# Substitutions in a minibinder against a DinB family protein

The target was a DinB family protein from a Chitinophagales bacterium, and the sequence used may represent a single domain. Its binding site was a largely helical surface bordered by loops.

Target sequence: MSTCNRIADQFAKLFEGDSWIDVNIISTLSTVSAQQAAKKFLGISNSLWEIVNHMIGWREAILKKVMGENISSPDNNFFETITDTSDKAWQETLKRIMASQHMWMKMLEAMNDDQLDEILQPDNQTKYHLIEGILQHDAYHLGQIVLLKKLHE

Starting sequence of the 70-residue minibinder: SKIKLFFLKMAINIIRAWKEDVEELIKKLEKDDSPEAKALRAKLKKFLEELDEMEERKEELKEEEEEEAQ

Here is the predicted structure of the unmutated complex.
């Protein structure tokens, strides 16, 4: 099995499978209502929904960068203000993270292992480093989502 | 394999980062005597215990994987 396919397997496991950190993105988010996602708790800067937006923003940005586009982060670091807290808006957010996952899986499955060592400018980082970074970023923020979900219980 | 061991090490580092965040939240709220803050601290402490157990399990798996790689 190629290194790219092994990485793709870990992306899939973290998103919807038996991940190395014992939780996954879809099973966690599937039980969250729009109202729960929008809730802000005492002492915690971001809602669950804002964290999901942040994850989507970085997933989309780094995917484009790995595919050859120049990308800079916005001033709000993808923590977009939630103005529409309807069930429909939450379902659109969930569709967006699902779409990002399909695009990531397609890219990883089409990638050759030789491409992992390609250095991207201006970061001067390998594609492997950027891809690993998104996996770690997702896993880290998944823990924040799990915490926020438990605070509703 | 080396890839399995890599992900076990990553899991431990992530769990430790989560624990640090939870500990910081508990500390941030430690002087707030409101019922909301007290309830929140209790939930945070319970979650911290769960993270401790999760970390311990990952450390055990990592040690087993290191022995198999020897």
């Amino acid at each position: 099995m190629s290194t790219c396919n092994r990485i793709a397997d870990q992306f899939a496991k973290l998103f919807e499978g038996d991940s190395w950190i014992d939780v996954n993105i879809i099973s966690t988010l599937s039980t969250v209502s729009a109202q729960q996602a929008a809730k802000k708790f005492l002492g915690i800067s971001n809602s669950l929904w804002e964290i999901v937006n942040h994850m989507i923003g970085w997933r989309e940005a780094i995917l484009k960068k790995v595919m050859g586009e120049n990308i800079s982060s916005p001033d709000n670091n993808f923590f977009e203000t939630i103005t529409d807290t309807s069930d429909k808006a939450w379902q659109e957010t969930l569709k967006r993270i699902m779409a990002s996952q399909h695009m990531w899986m397609k890219m990883l499955e089409a990638m050759n292992d030789d491409q992992l060592d390609e250095i991207l400018q201006p970061d001067n980082q390998t594609k492997y480093h950027l891809i690993e970074g998104i996996l770690q970023h997702d896993a880290y923020h998944l823990g924040q989502i799990v915490l926020l979900k438990k605070l509703h219980e | 394999s080396k890839i399995k061991l890599f992900f076990l090490k990553m899991a431990i580092n992530i769990i430790r980062a989560w624990k640090e965040d939870v500990e910081e939240l508990i500390k941030k709220l430690e002087k707030d005597d409101s019922p909301e803050a007290k309830a929140l601290r209790a939930k945070l402490k319970k979650f911290l215990e769960e993270l401790d157990e999760m970390e311990e399990r990952k450390e055990e798996l990592k040690e087993e994987e290191e022995e198999e790689a020897q």

On the target, a helix bearing Ala139, Tyr140, Gly143, Leu147, Lys150 and Leu151 formed the middle of the site. One loop contributed Trp20, Ile21 and Asp22, and another contributed Leu42, Gly43 and Ile44. The binder met this surface with two helices.

All structures and binding outcomes described here were predicted by computer, and none was measured. Each round was built on, and compared with, the best design up to that point, called the reference.

## Round 1: M10Q + A37I + R57Y

M10Q + A37I + R57Y was predicted to diminish binding greatly, and the starting design remained the reference. Binder Met10 had rested against target Trp20 and Gln136, Ala37 had grazed target Leu42, and Arg57 had formed a salt bridge with target Asp22. The variant could not be placed reliably on the target, and the effects of its three substitutions could not be separated.

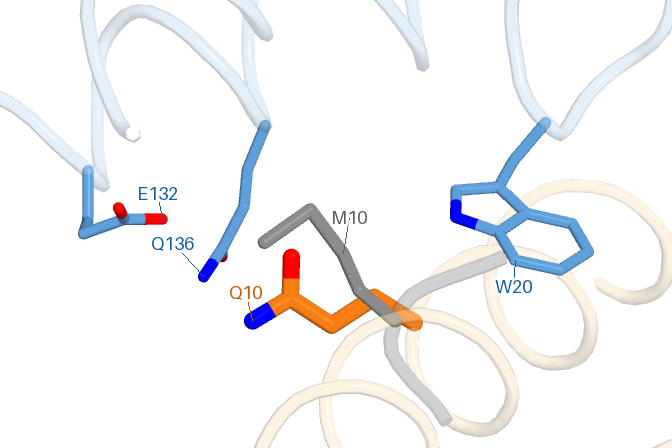
M10Q is shown near target Trp20, Glu132 and Gln136, with the old side chain in gray, the new one in orange and target residues in blue. In every panel, a dashed line is a polar contact in that particular model; only those that persist from model to model count as bonds in the text.

## Round 2: E36M + K58S

E36M + K58S was strongly disfavored by the calculation and was discarded. In binder helix 2, Glu36 had contacted target Leu42, while Lys58 had hydrogen-bonded to the backbone of target Trp20 and paired with target Asp22. No dependable complex emerged. Serine lacks the reach and charge of lysine, which may explain the loss, although Met36 could also have contributed.

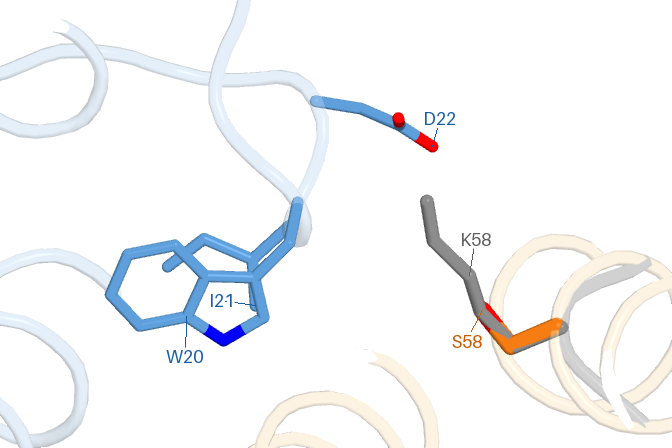
K58S is overlaid on the earlier design's pose beside target Trp20, Ile21 and Asp22.

## Round 3: L51Y

The L51Y variant was expected to be a much weaker binder and was not kept. Leu51, in binder helix 2, had made no consistent contact with the target, and the variant's binding mode was uncertain, so contacts did not explain the result. The larger ring may have disturbed packing between the binder's own helices.

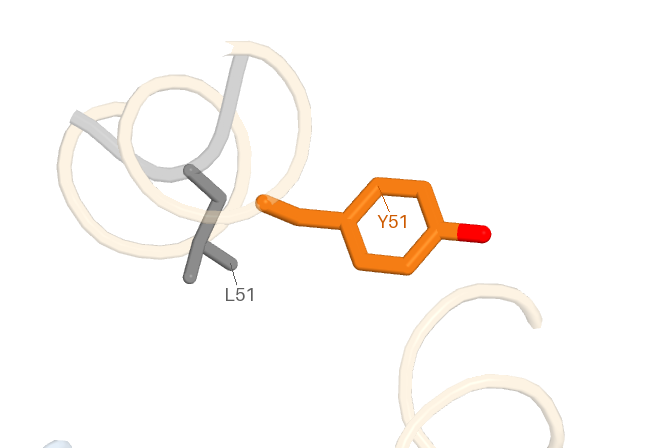
L51Y is overlaid on the earlier design's pose, with no target residue close enough to draw.

## Round 4: M10Q

M10Q alone was predicted to boost binding, and this variant became the reference. In binder helix 1, methionine had packed against target Trp20 and Gln136, whereas glutamine only brushed them. Binder Phe7 also lost its contact with target Leu135, and binder Arg57 its salt bridge with target Asp22.

These losses did not account for the gain, though a polar side chain may suit a position near target Glu132 and Gln136. The result suggested that the decline in round 1 arose from A37I, R57Y or the combination of changes.

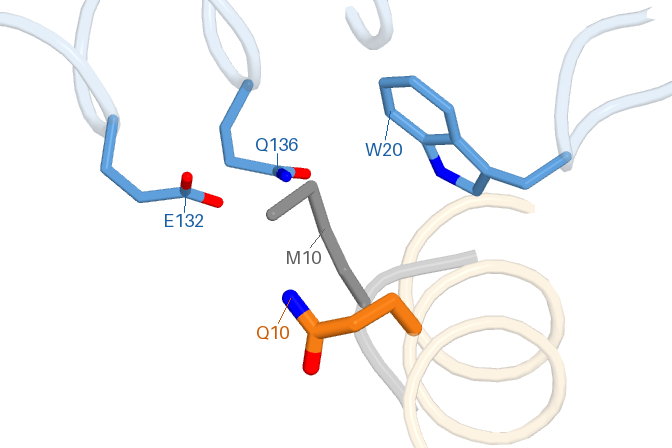
M10Q is shown with target Trp20, Glu132 and Gln136.

## Round 5: L29H + L44P

With L29H + L44P, the modelled interaction became far weaker, and the reference was unchanged. Binder Leu29 in helix 1 and Leu44 in helix 2 had made hydrophobic contacts with target Leu42 and Leu147, respectively. The variant had no well-defined position on the target. Proline tends to break helices and histidine is more polar than leucine, so either could have been responsible.

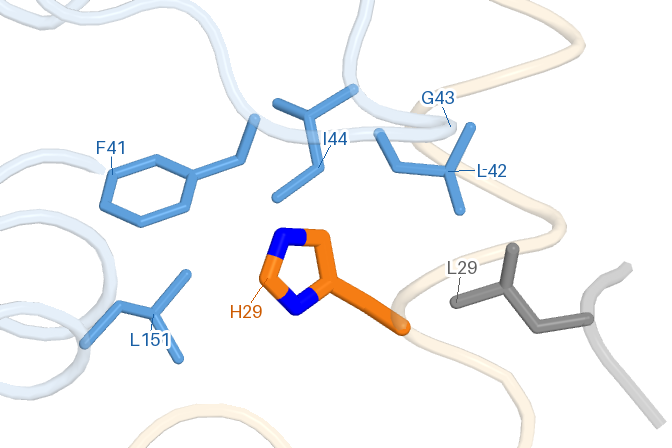
L29H is superimposed on the earlier design's pose near target Phe41, Leu42, Gly43, Ile44 and Leu151.

## Round 6: A11S + W18R + F47I

A11S + W18R + F47I was predicted to be highly deleterious and was rejected. Binder Ser11 kept alanine's contact with target Trp20 and added a hydrogen bond to its backbone. Binder Trp18 had covered target Ile21, Tyr140 and Gly143 and bonded to the Tyr140 backbone, but arginine retained only the Gly143 contact. Binder Ile47 still reached target Leu147 and Lys150, though no longer Val146.

Elsewhere, binder Val22 replaced Leu44 against target Leu147, and binder Met54 left target Ile21 and Asp22. Removal of the broad indole ring from the middle of the interface was a plausible cause, but W18R was not tested alone.

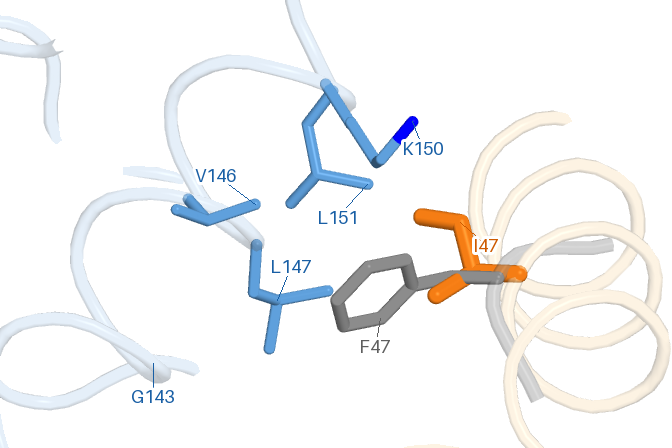
F47I is shown with target Gly143, Val146, Leu147, Lys150 and Leu151.

## Round 7: L25I + K58L

The calculation heavily disfavored L25I + K58L, and neither substitution was retained. Binder Leu25 had lain against target Ile44, and Lys58 had held target Trp20 and Asp22 through polar bonds. The new contacts could not be assigned with confidence. Leucine cannot make those bonds, and a β-branched isoleucine may fit helix 1 less well, leaving two possible explanations.

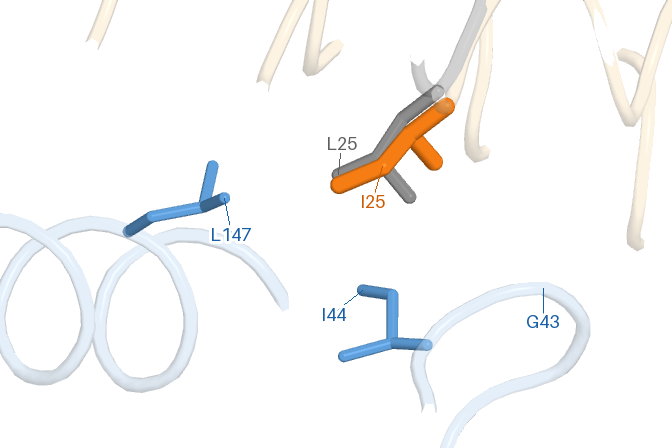
L25I is shown beside target Gly43, Ile44 and Leu147.

## Round 8: A11M + E36F + L44M

A11M + E36F + L44M was predicted to diminish binding sharply and was set aside. Binder Ala11, Glu36 and Leu44 had contacted target Trp20, Leu42 and Leu147, respectively, and the variant gave no trustworthy arrangement. Methionine may have crowded the tryptophan where alanine had fitted, although the other changes could not be excluded.

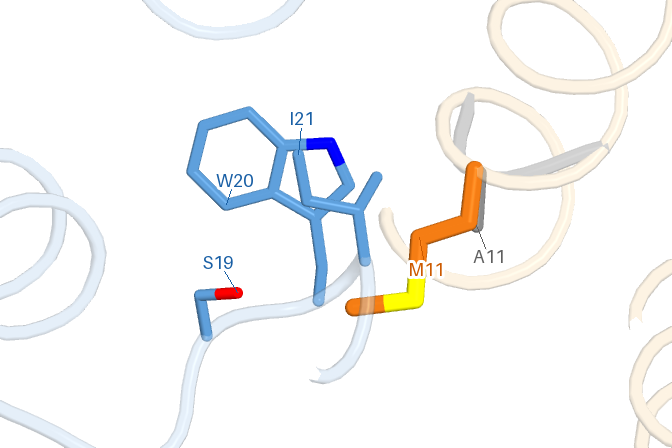
A11M is laid over the earlier design's pose next to target Ser19, Trp20 and Ile21.

## Round 9: I14E + L44V

I14E + L44V was expected to give a far weaker binder, so the reference stood. Binder Ile14 had nestled among target Ile21, Ala139 and Tyr140, and binder Leu44 had met target Leu147. How the variant would sit was unresolved. Burying a carboxylate in a nonpolar patch was probably costly, and the shorter valine may also have loosened the packing.

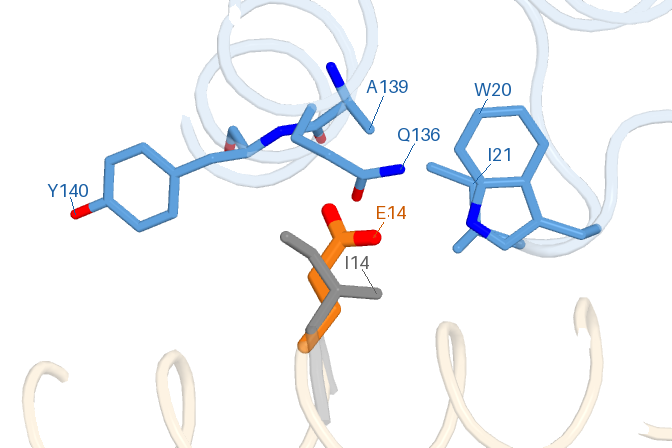
I14E is overlaid on the earlier design's pose among target Trp20, Ile21, Gln136, Ala139 and Tyr140.

## Round 10: L40F

L40F made the modelled interaction much weaker and was dropped. In binder helix 2, phenylalanine kept leucine's contacts with target Leu42 and Leu151 and also reached Phe41 and Ile44. Around it, binder Leu25 took over from Lys28 in packing against target Gly43, and binder Glu36 lost target Leu42. The ring may have forced its neighbors into a poorer fit along this loop, despite touching more of the target itself.

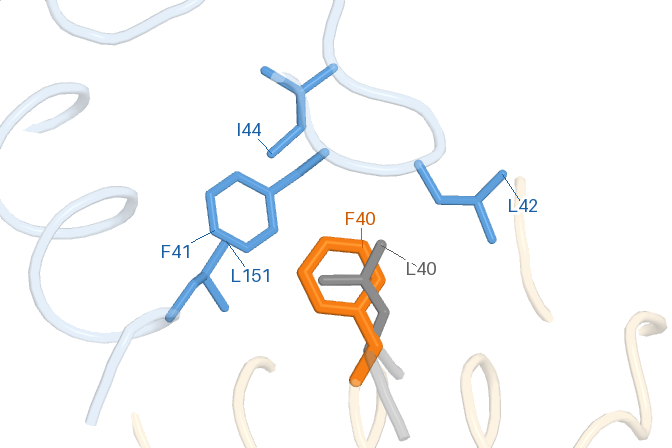
L40F is shown with target Phe41, Leu42, Ile44 and Leu151.

## Round 11: E30A

E30A was predicted to be neutral and was not carried forward. Neither glutamate nor alanine at this position in binder helix 1 engaged the target consistently, which fitted the lack of an appreciable effect.

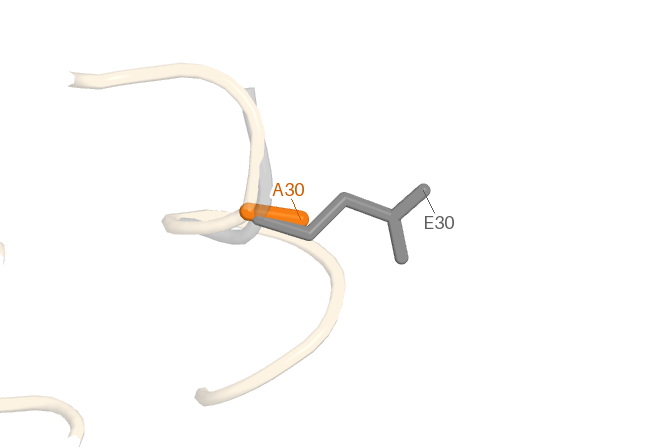
E30A is shown with no target residue near enough to draw.

## Round 12: I3Y

I3Y was favored by the calculation and joined M10Q in the reference. Binder Ile3, near the start of helix 1, had touched target Arg6 in the starting design but had no stable contact by this stage. Tyrosine packed against target Arg6 and Gln10 and hydrogen-bonded to the Arg6 backbone. Its longer reach and polar tip probably suited this hydrophilic edge of the site.

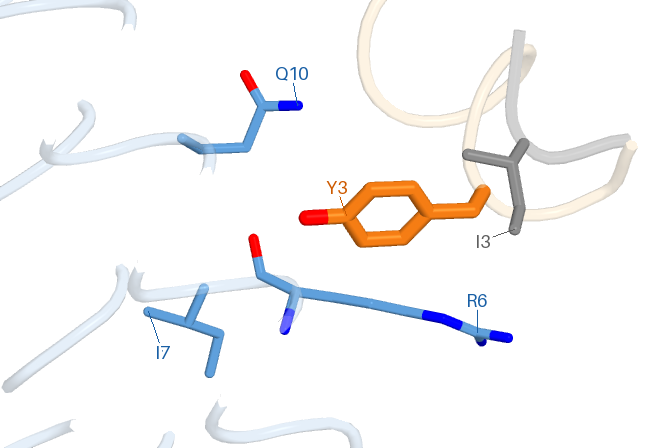
I3Y is shown beside target Arg6, Ile7 and Gln10.

## Round 13: A17G

A17G was predicted to diminish binding and was not adopted. The methyl group of binder Ala17 had rested on target Tyr140, with which glycine made only marginal contact. Both the lost packing and glycine's tendency to destabilize a helix could have contributed.

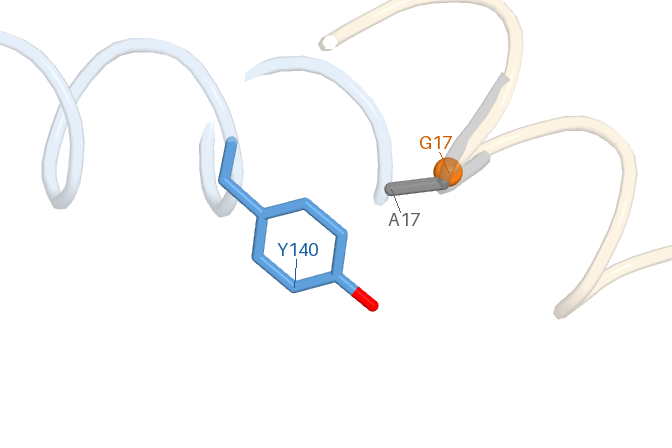
A17G is shown next to target Tyr140.

## Round 14: K28H + M54V + K58V

K28H + M54V + K58V was predicted to be severely deleterious and was discarded. Binder Lys28 had touched target Gly43 and bonded to its backbone, Met54 had covered target Ile21 and Asp22, and Lys58 had bonded to target Trp20 and Asp22. The variant yielded no reliable bound structure. Shorter side chains may have loosened the hold on both target loops, but no single substitution could be blamed.

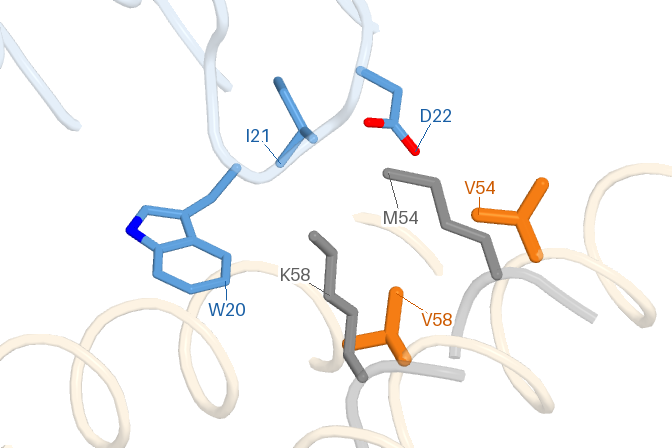
K58V and M54V are shown with target Trp20, Ile21 and Asp22.

## Round 15: K28R + F47H

With K28R + F47H, the modelled interaction became stronger, and both substitutions entered the reference. Binder Arg28 preserved the hydrogen bond to the backbone of target Gly43, though not lysine's packing there. Binder His47 gave up target Val146, stayed against Leu147 and Lys150, and gained a hydrogen bond to Lys150. A flat ring that can also accept a hydrogen bond may suit a neighboring lysine, but the gain belonged to the pair.

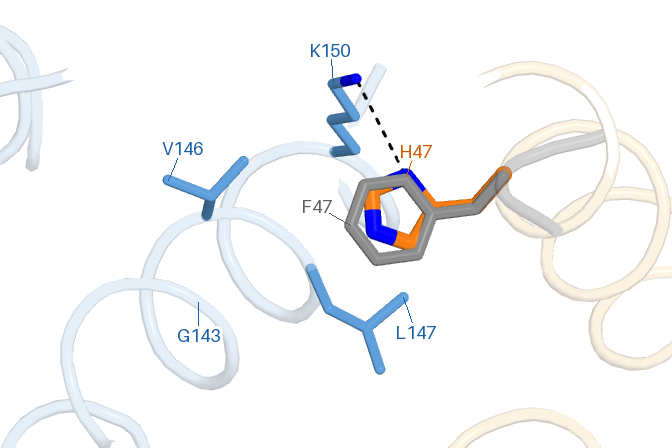
F47H is shown with target Gly143, Val146, Leu147 and Lys150.

## Round 16: F7L + I15V + D21Y

F7L + I15V + D21Y was predicted to be beneficial, and all three helix 1 substitutions were carried forward. Binder Leu7 contacted target Gln10 and Trp20 as phenylalanine had, and binder position 15 had no lasting target contact before or after. Binder Asp21 had touched and hydrogen-bonded to target Tyr140, whereas tyrosine lay against target Gln144 and Leu147. Binder Trp18 also gained a hydrogen bond to the backbone of target Ala139.

Aromatic packing along the central target helix was a plausible source of the gain, although D21Y was not isolated.

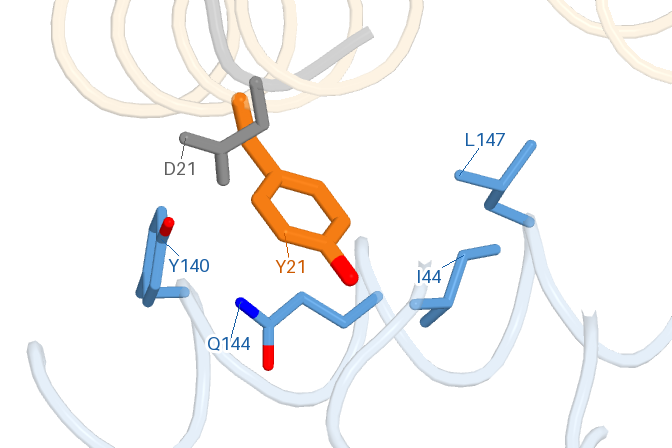
D21Y is shown among target Ile44, Tyr140, Gln144 and Leu147.

## Round 17: Q10R

Q10R left predicted binding about the same, and the reference kept glutamine. By this stage, binder Gln10 was hydrogen-bonded to target Glu132. Arginine formed a salt bridge with that residue, bonded to target Gln10 and packed against target Trp20 and Gln136, while binder Leu7 lost target Trp20. That loss, or the cost of immobilizing a long charged side chain, may have offset the new contacts.

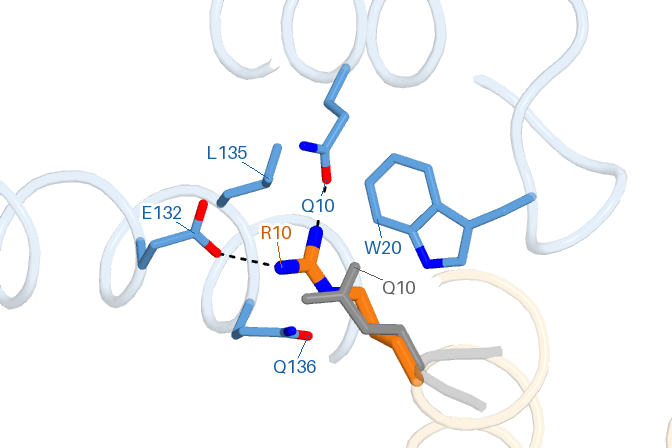
Binder Q10R is shown with target Gln10, Trp20, Glu132, Leu135 and Gln136.

## Round 18: E36L

E36L was neither favored nor disfavored by the calculation and was not retained. Both side chains at binder position 36 leaned on target Leu42, suggesting that glutamate's aliphatic stem already sufficed. Loss of this charge alone was therefore unlikely to explain rounds 2 and 8.

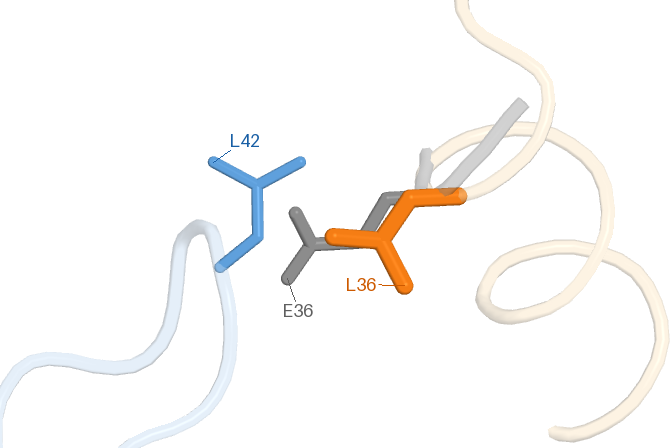
E36L is shown beside target Leu42.

## Round 19: A17E

A17E was predicted to be neutral, leaving the reference unchanged. Binder Glu17 packed against target Tyr140, as alanine had. Together with A17G, this suggested that the position benefited from having a β-carbon, while the acidic extension added little.

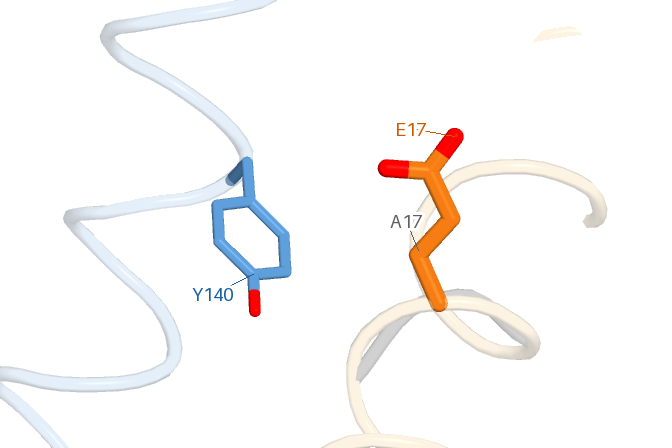
A17E is shown beside target Tyr140.

## The final design and what the target favors

The best design was that of round 16, carrying I3Y + F7L + M10Q + I15V + D21Y + K28R + F47H. It was expected to be a far stronger binder than the starting design, and its interface was predicted with confidence.

Final sequence: SKYKLFLLKQAINIVRAWKEYVEELIKRLEKDDSPEAKALRAKLKKHLEELDEMEERKEELKEEEEEEAQ

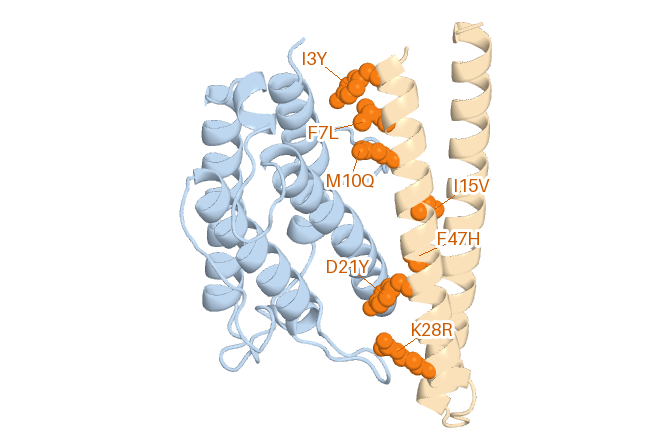
The final complex is shown with the target in pale blue, the binder in pale orange and side chains that differ from the start as orange spheres.

The predictions favored a nonpolar and aromatic center. Binder Ile14, Trp18 and Tyr21 lined the target helix from Ala139 to Leu147, with the tryptophan also bonding to its backbone. Binder Leu7 and the small Ala11 met target Trp20, while alanine or glutamate at binder position 17 served against target Tyr140. Binder leucines 25, 29, 40 and 44 covered target Leu42, Ile44, Leu147 and Leu151, and binder Met54 lay over target Ile21.

Around this center, the favored designs carried side chains able to form hydrogen bonds or salt bridges. Binder Tyr3, Arg28 and Lys43 engaged the target backbone, and binder Gln10 met target Glu132. Binder His47 and Glu50 both addressed target Lys150, and binder Lys58 held target Trp20 and Asp22.

The predictions argued most directly against phenylalanine at binder position 40, tyrosine at 51 and glycine at 17. They also disfavored every variant that placed a charge at binder position 14 or 18 or replaced Leu44 or Lys58, although those changes always came with others. Overall, they favored preserving the close hydrophobic fit and placing polar groups where the target offered a partner, since additional contacts alone did not ensure stronger predicted binding.